A methionine on a helix of the target, a lipocalin/cytosolic fatty-acid binding domain-containing protein from Deuterostomia, marks the binding site. Alanine, glutamine and leucine side chains from the first helix of a 94-residue minibinder gather around it, while the binder's second helix lies across a neighbouring, largely nonpolar surface.

Target sequence: MAQLVGSWKLVRSESFEEYLKEMGVNTPMRKLATHMHPSCEIKRDGDSFSIKMNVPVITIHEQGFTIGVPFEDLLPNGLKQMTIARLEDENKIRFLEEEESDKPHVVVREVIGDEMIMTCSKGDVKCTRIFKRIEN

Starting binder sequence: MLEEYAKAYRQLLKVVLAQRGMDFDLKVKGKYIIIVITKDEGKERIYLEFEYDYENRKFKLVREEGNEELAEEMGEKLRILLQYATDILIEVLN

In silico complex, binder last:
């Protein structure tokens, strides 16, 4: 439970540019995004979560949602998607499209030790982003 | 140089501004980036003009017009965002 909550810093990404290409992100933006080093802040109140991805002075992505309740999520290409979050256990949350798709979009955030592993996929194309807990 | 970054700027701003309920148009003219932002179906509008100093690699907000509250909120934030993005783009594309 408290394992997901906290402040996190991106330390490593694998195949992120390939995932962004599959998501329709243009070449200069893919190069920009793969060299950003955002922090992530996760807060929880009951079944409701807030996840913010920040670079200096500005939040570049923000999600607010309740487990099991569809919400409007913003994709890396700037388009919106209706998403449902499942809490698979106290350290793992899975984000799925509300409607079935030929190329499923799935995001998983899982805490293992002092790392949060974010796996993003679109169809068969996958990336992994590793965050390390910022101590507070 | 700024023109070759225009696609990145547009896609970055699309992500940042969409979650704030804002639409925009972005144009690059030489050393200038011009961003027009609208909110509430055009009821609120601002014009922001940023000048890039190639020698010092710095953006400066040189002109802002329209809704004063929105311009104060977004002008400096967008200047810093453009600065951050451009510093990266210079290193990875050139």
């Amino acid at each position: 439970m408290a394992q997901l909550v906290g402040s996190w810093k991106l330390v490593r990404s694998e195949s992120f540019e390939e995932y962004l290409k599959e998501m329709g992100v243009n070449t200069p933006m893919r190069k920009l995004a793969t060299h950003m080093h955002p922090s992530c802040e996760i807060k929880r109140d009951g079944d409701s979560f807030s996840i913010k991805m920040n670079v200096p002075v500005i939040t570049i992505h923000e999600q607010g949602f309740t487990i099991g309740v569809p919400f409007e999520d913003l994709l890396p290409n700037g388009l919106k998607q209706m998403t449902i979050a499942r809490l698979e256990d106290e350290n793992k949350i899975r984000f799925l499209e509300e409607e079935e798709s030929d190329k499923p979009h799935v995001v998983v955030r899982e805490v293992i030790g002092d790392e949060m592993i974010m796996t993003c996929s679109k169809g068969d194309v996958k990336c992994t982003r590793i965050f390390k807990r910022i101590e507070n | 140089m700024l023109e070759e970054y225009a696609k990145a700027y547009r896609q970055l701003l699309k992500v940042v501004l969409a979650q704030r309920g804002m639409d925009f148009d972005l144009k690059v003219k030489g050393k200038y980036i011009i961003i027009v932002i609208t909110k509430d179906e055009g009821k609120e509008r601002i014009y922001l003009e940023f000048e890039y100093d190639y020698e010092n690699r710095k953006f400066k907000l040189v002109r802002e017009e329209g809704n004063e509250e929105l311009a104060e909120e977004m002008g400096e934030k967008l200047r810093i965002l453009l600065q951050y993005a451009t510093d990266i783009l210079i290193e990875v594309l050139n």

All structures and binding outcomes here are predictions, with no measured affinities behind them. Each candidate is made from, and compared with, the best design so far, called the working design.

## Candidate 1: Asp25Asn

The binder mutation Asp25Asn leaves predicted binding about the same. Position 25 lies on the first strand, where neither the acid nor its neutral amide keeps a lasting contact with the target. The starting sequence remains the working design.

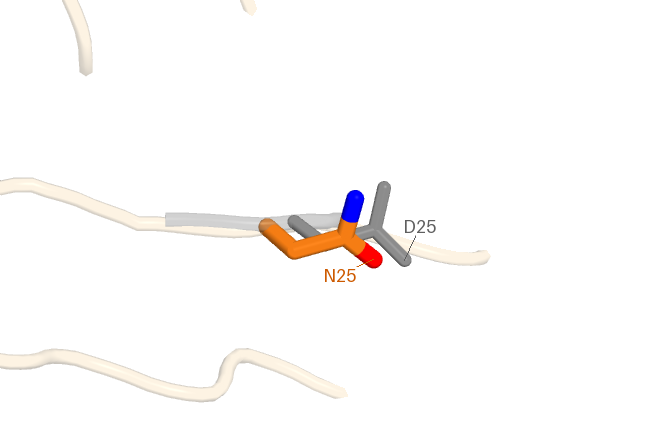
Asp25Asn, with the old side chain gray and the new one orange; target residues, blue in these close-ups, are too distant to appear here. The close-ups each come from a single predicted structure, whose polar contacts are dashed; the discussion ignores those that don't recur across predictions.

## Candidate 2: Glu68Lys

With Glu68Lys, predicted affinity is essentially unchanged. This position on the second helix does not engage the target with either side chain, which probably explains why even a charge reversal is tolerated. The mutation is not kept.

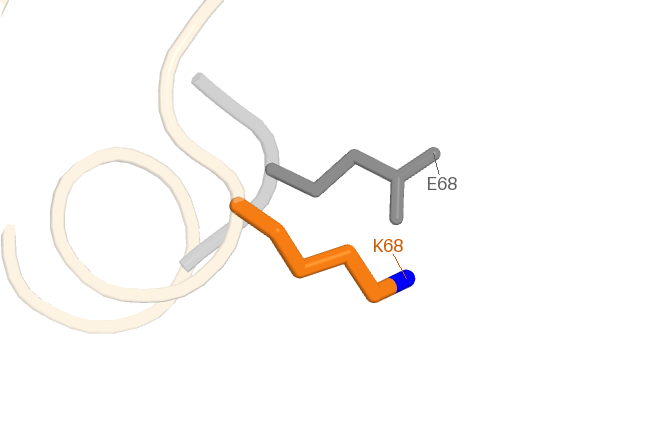
Glu68Lys, with no target residue near enough to draw.

## Candidate 3: Ala8Ser

Ala8Ser underperforms badly in silico. On the binder's first helix, the methyl group of Ala8 rests against target Pro28 and Met29, whereas serine only grazes them. Binder Gln11 also loses a hydrogen bond to target Asn26, and binder Leu93 loses contact with Pro28. A hydroxyl is costly to bury without a partner, so it is probably a poor match for this nonpolar spot. Alanine stays.

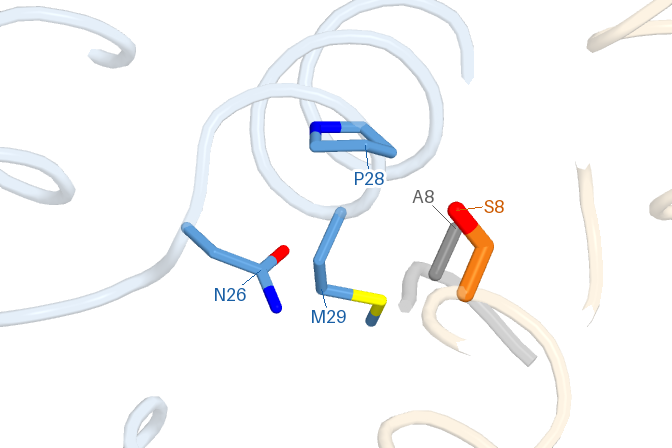
Ala8Ser beside target Asn26, Pro28 and Met29.

## Candidate 4: Tyr84Lys

Predicted binding is far weaker with Tyr84Lys. The tyrosine, on the second helix, lies against target Met36, Val55 and Pro56, while lysine merely brushes Pro56. A flexible, charged chain seems unable to replace a broad aromatic ring on this hydrophobic patch. Further along, binder Leu89 gains contact with target Pro28 and binder Leu93 loses target Lys31. Tyrosine is retained.

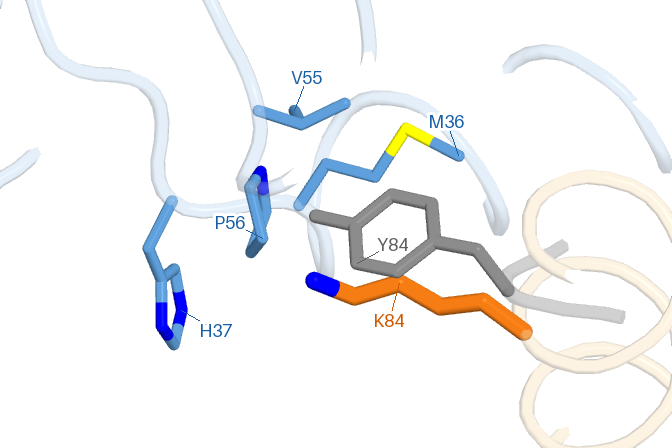
Tyr84Lys with target Met36, His37, Val55 and Pro56.

## Candidate 5: Ala8Leu

Ala8Leu sharply decreases predicted affinity. Leucine still meets target Pro28 but trades Met29 for Leu32. Elsewhere, binder Lys14, Val92 and Leu93 lose their respective contacts with target Gly78, Lys31 and Pro28, suggesting that the extra bulk disturbs the seating of both helices. Taken with the serine result, this implies that position 8 needs to be both small and nonpolar, and Ala8 remains.

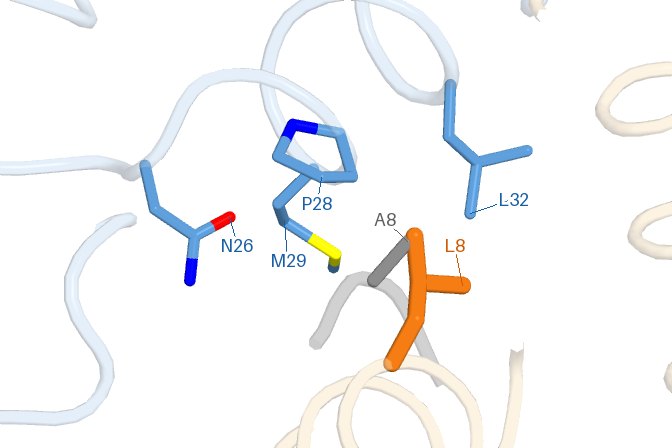
Ala8Leu among target Asn26, Pro28, Met29 and Leu32.

## Candidate 6: Gln19Val

Gln19Val is expected to hurt binding. From the first helix, Gln19 hydrogen-bonds to the backbone of target Ile60 and Glu62 and leans on His61. Valine keeps only the His61 contact. A purely nonpolar side chain may be ill suited to this strand and its available backbone groups, and the mutation is dropped.

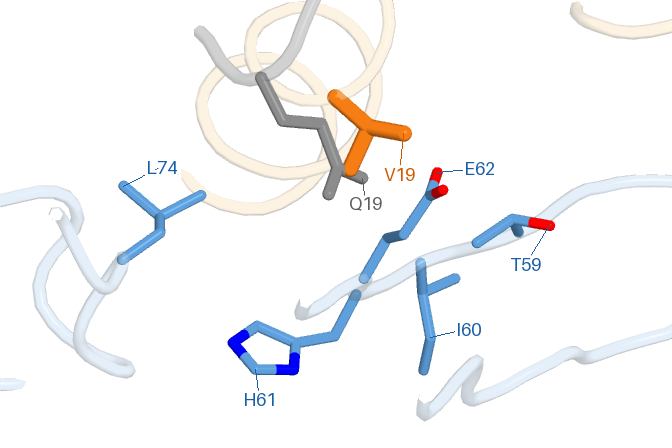
Gln19Val near target Thr59, Ile60, His61, Glu62 and Leu74.

## Candidate 7: Ile80Ala

Ile80Ala outperforms the working design in silico. Alanine at this second-helix position still touches target Val57, as isoleucine does. New packing appears between binder Lys77 and target Ile58, and between binder Gln11 and target Asn26. The smaller side chain may let the binder settle more closely against the target while preserving a nonpolar contact. Ile80Ala is carried forward.

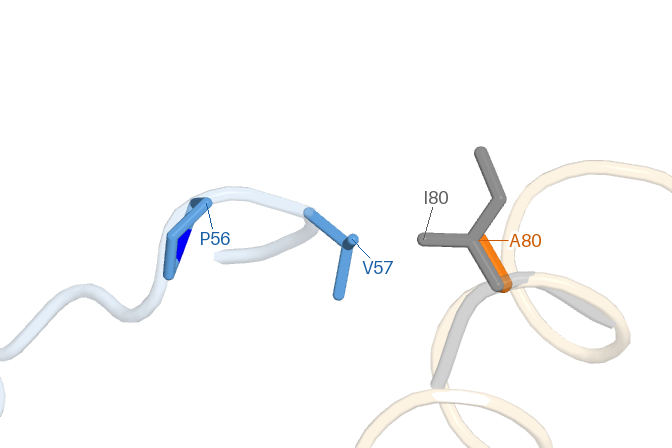
Ile80Ala next to target Pro56 and Val57.

## Candidate 8: Gln19Asn and Lys43Arg

Together, Gln19Asn and Lys43Arg make little difference to predicted binding. Asparagine, a shorter amide, preserves the hydrogen bonds to the backbone of target Ile60 and Glu62 and rests against both His61 and Glu62. Binder Gln11, however, loses its packing against target Asn26. Position 43, on the third strand, has no persistent target contact before or after. Neither mutation is adopted.

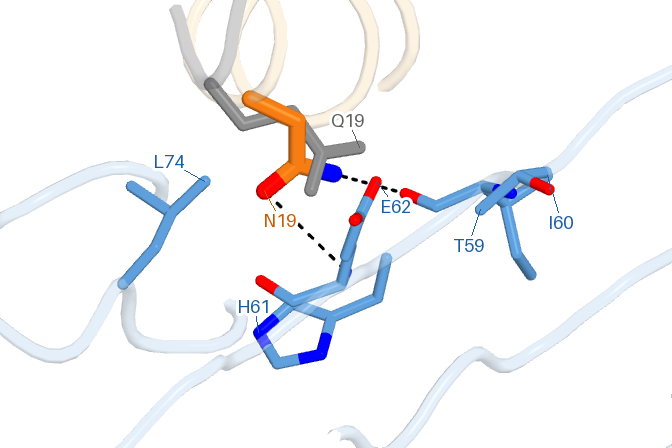
Gln19Asn with target Thr59, Ile60, His61, Glu62 and Leu74.

## Candidate 9: Gln19Thr and Ile90Arg

Predicted affinity increases when Gln19Thr is paired with Ile90Arg. Threonine gives up glutamine's backbone hydrogen bonds and its contact with target His61, and sits against Glu62 instead. Position 90, on the second helix, holds no steady contact with the target as either isoleucine or arginine.

The contacts do not explain the gain, and neither mutation can be credited alone. The hydrogen bonds at position 19 are evidently dispensable in this design, so their loss may not be the whole reason for valine's result. Both mutations join Ile80Ala in the working design.

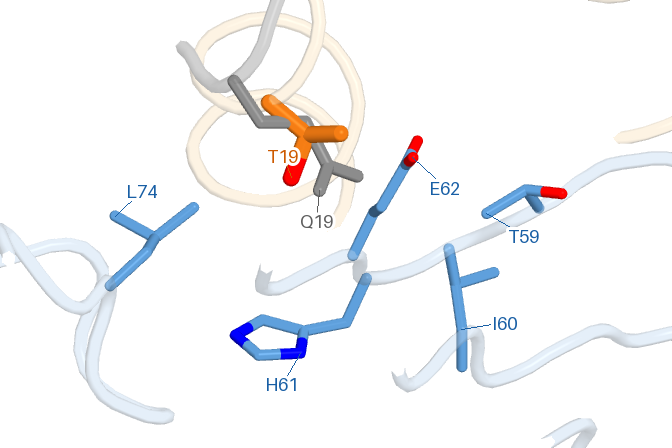
Gln19Thr alongside target Thr59, Ile60, His61, Glu62 and Leu74.

## Candidate 10: Leu12Trp

Leu12Trp weakens predicted binding. Leu12, on the first helix, touches target Met29, and tryptophan extends that reach to Leu32, Met36, Ile58 and Ile60. Its neighbours rearrange: binder Gln11 gains a hydrogen bond to the backbone of target Gly24, binder Tyr84 reaches target Val57, and binder Val16 shifts from target Ile60 to Ile58. Meanwhile, binder Thr19 and Arg20 lose their packing against target Glu62 and Ile58, respectively. The large ring may crowd the interface enough to outweigh its added contacts, and leucine is kept.

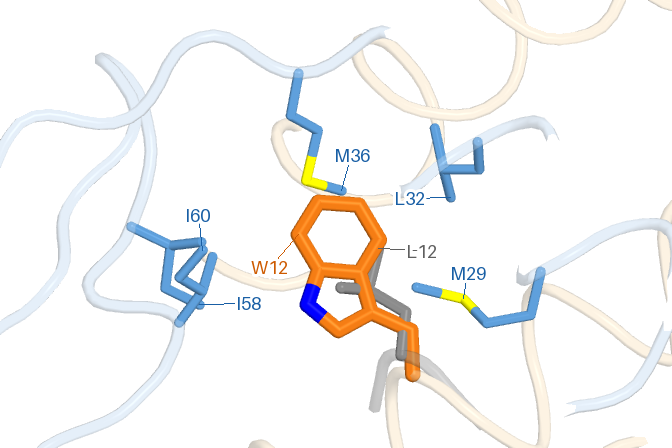
Leu12Trp amid target Met29, Leu32, Met36, Ile58 and Ile60.

## Candidate 11: Gln11Asn and Val92Thr

The combination of Gln11Asn and Val92Thr underperforms in silico. On the first helix, Gln11 lies against target Val25, Asn26 and Met29 and hydrogen-bonds to both the backbone and side chain of Asn26. Asparagine keeps Met29 but turns toward another target loop, touching Asn77 and bonding to the Pro76 backbone. Binder Lys7 picks up packing against Asn26.

On the second helix, threonine at position 92 retains valine's contact with target His35 but loses Lys31. Either mutation could account for the decline, and both are discarded.

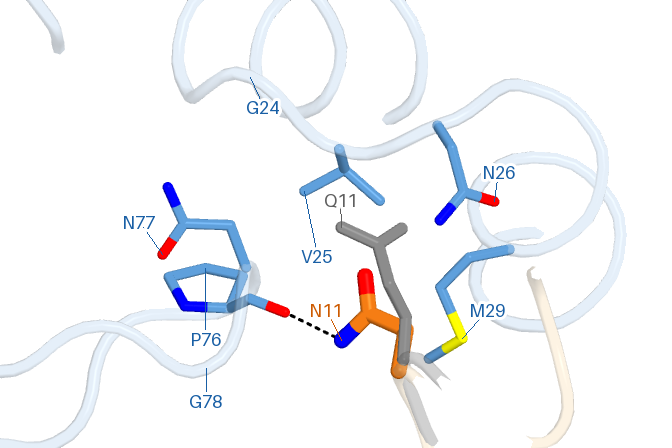
Gln11Asn with target Gly24, Val25, Asn26, Met29, Pro76, Asn77 and Gly78.

## Candidate 12: Phe24His

Phe24His performs about as well as the working design in silico. Neither ring makes a sustained target contact from this first-strand position, consistent with the indifference seen next door at position 25. Phenylalanine stays.

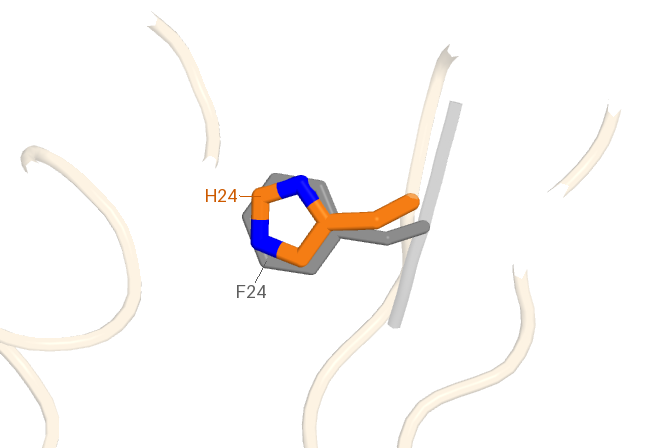
Phe24His, with no target residue within drawing range.

## Candidate 13: Gln11Tyr

Predicted affinity falls steeply with Gln11Tyr. Tyrosine meets target Met29, Pro76 and Asn77 and hydrogen-bonds to the backbone of Pro76, Asn77 and Gly78, but abandons Val25 and Asn26. Binder Lys7 also loses its backbone hydrogen bond to Asn26, and binder Ala18 parts from target Leu74. Both replacements tried for Gln11 exchange the Asn26 loop for the Pro76 loop, which suggests that Asn26 is the more valuable partner. Glutamine is retained.

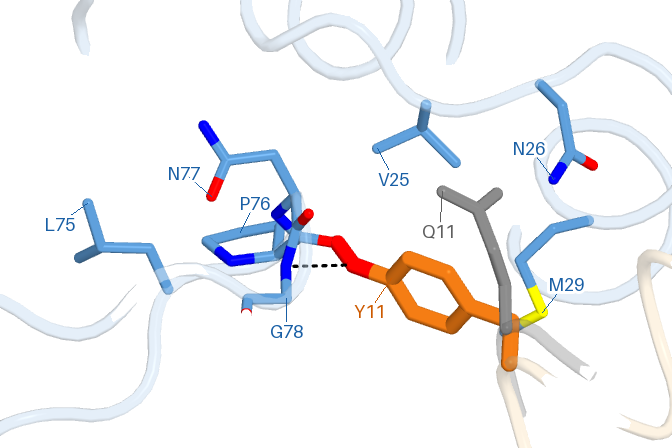
Gln11Tyr with target Val25, Asn26, Met29 and Leu75 through Gly78.

## Candidate 14: Lys7Ala

Lys7Ala is expected neither to help nor to hurt appreciably. This first-helix residue makes a backbone hydrogen bond to target Asn26, and alanine maintains it. The lysine side chain therefore appears to add little at the interface. The working design is unchanged.

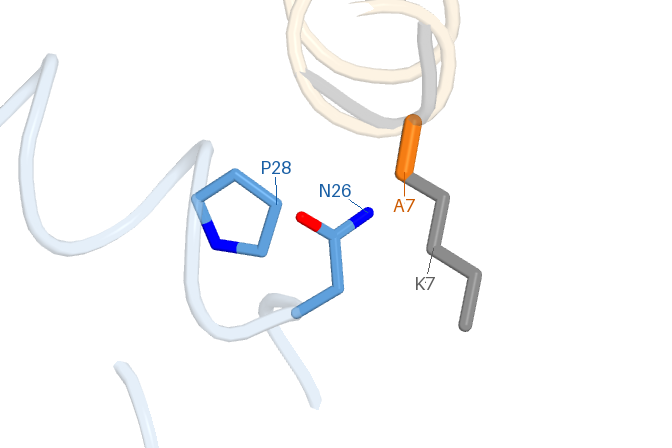
Lys7Ala beside target Asn26 and Pro28.

## Candidate 15: Val15Ile

Predicted binding holds roughly level with Val15Ile. On the first helix, isoleucine keeps valine's contacts with target His61 and Leu74 and adds Pro76, while binder Thr19 gains a hydrogen bond to the backbone of target Glu62. There seems to be room for the extra carbon, but the new contacts bring no clear benefit, so valine remains.

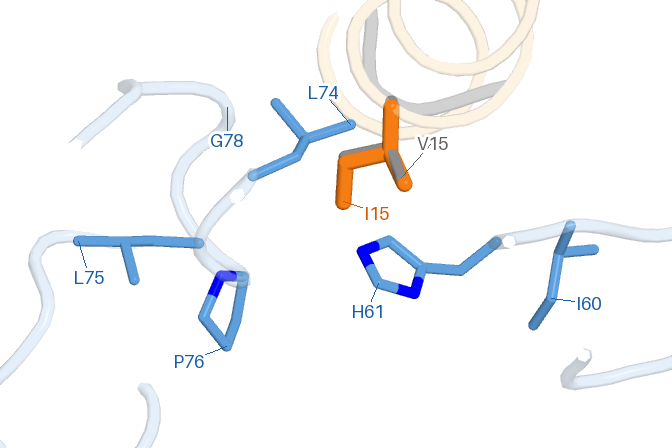
Val15Ile among target Ile60, His61, Leu74, Leu75, Pro76 and Gly78.

## Candidate 16: Leu81Phe

Leu81Phe is expected to hurt binding severely. Leu81, on the second helix, fits against target Val57 and Ile58, whereas phenylalanine keeps only Ile58. Binder Val16 gains contact with Ile58, but binder Lys77 loses it, and binder Ile88 loses target His35. Since both side chains are hydrophobic, the likely problem is the size and flat shape of the ring. The mutation is rejected.

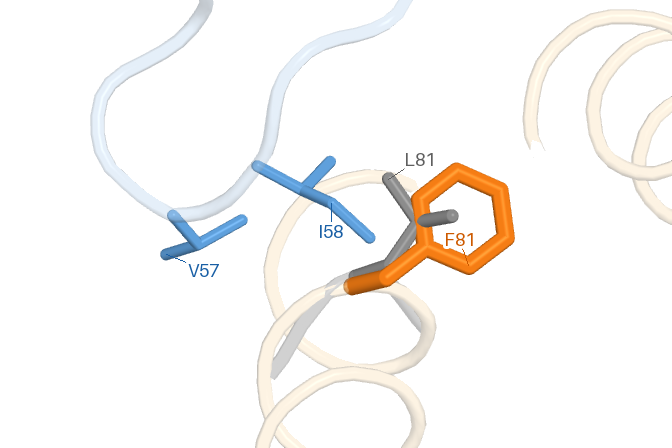
Leu81Phe next to target Val57 and Ile58.

## Candidate 17: Val92Gln

With Val92Gln, predicted binding is weaker. Glutamine stays against target His35 and forms a hydrogen bond to it, but loses valine's contact with Lys31, as threonine does. A compact nonpolar group probably fits better between the histidine ring and the hydrocarbon portion of the lysine. Valine is kept.

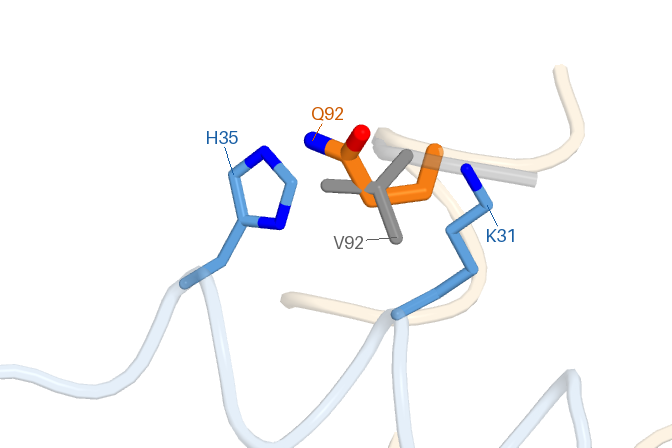
Val92Gln with target Lys31 and His35.

## The resulting design

The best design overall is candidate 9, which carries Gln19Thr, Ile80Ala and Ile90Arg. It far outperforms the starting binder in silico, and its interface is modelled with confidence.

Final binder sequence: MLEEYAKAYRQLLKVVLATRGMDFDLKVKGKYIIIVITKDEGKERIYLEFEYDYENRKFKLVREEGNEELAEEMGEKLRALLQYATDILREVLN

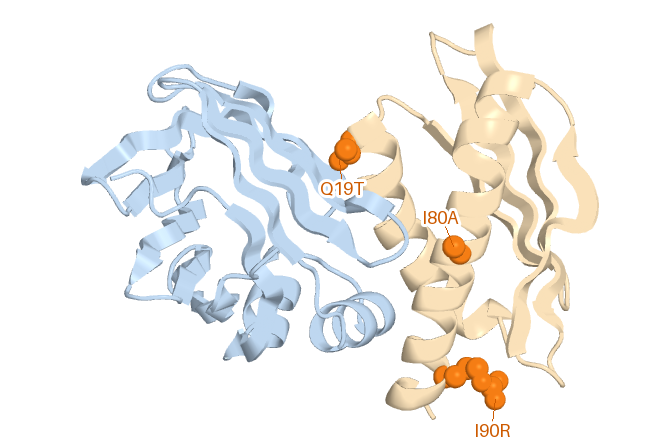
The final complex, with the target pale blue, the binder pale orange and the side chains changed by Gln19Thr, Ile80Ala and Ile90Arg as orange spheres.

On the binder's first helix, the predictions favor a small, nonpolar Ala8 against target Pro28 and Met29, a Gln11 amide that reaches target Asn26, and a medium-sized hydrophobic Leu12 beside Met29. Position 15 accepts valine or isoleucine. At position 19, designs with polar side chains fare better than the one with valine, although threonine's advantage is seen only together with Arg90.

On the second helix, they favor alanine over isoleucine at position 80, leucine at 81 against target Val57 and Ile58, and tyrosine at 84 over target Met36 and Val55. Nonpolar Val92 suits target Lys31 and His35. Binder Ala85, Ile88, Leu89 and Leu93 complete the modelled hydrophobic face, though they are untested, while the substitutions tried at positions 7, 24, 25 and 68 matter little.

The changes to avoid are added bulk at positions 8, 12 and 81, polar or charged replacements at 8, 84 and 92, and any that draw position 11 away from target Asn26. In these predictions, the target favors side chains that fit closely and leave their neighbours' contacts intact, even over larger ones that touch more of its surface.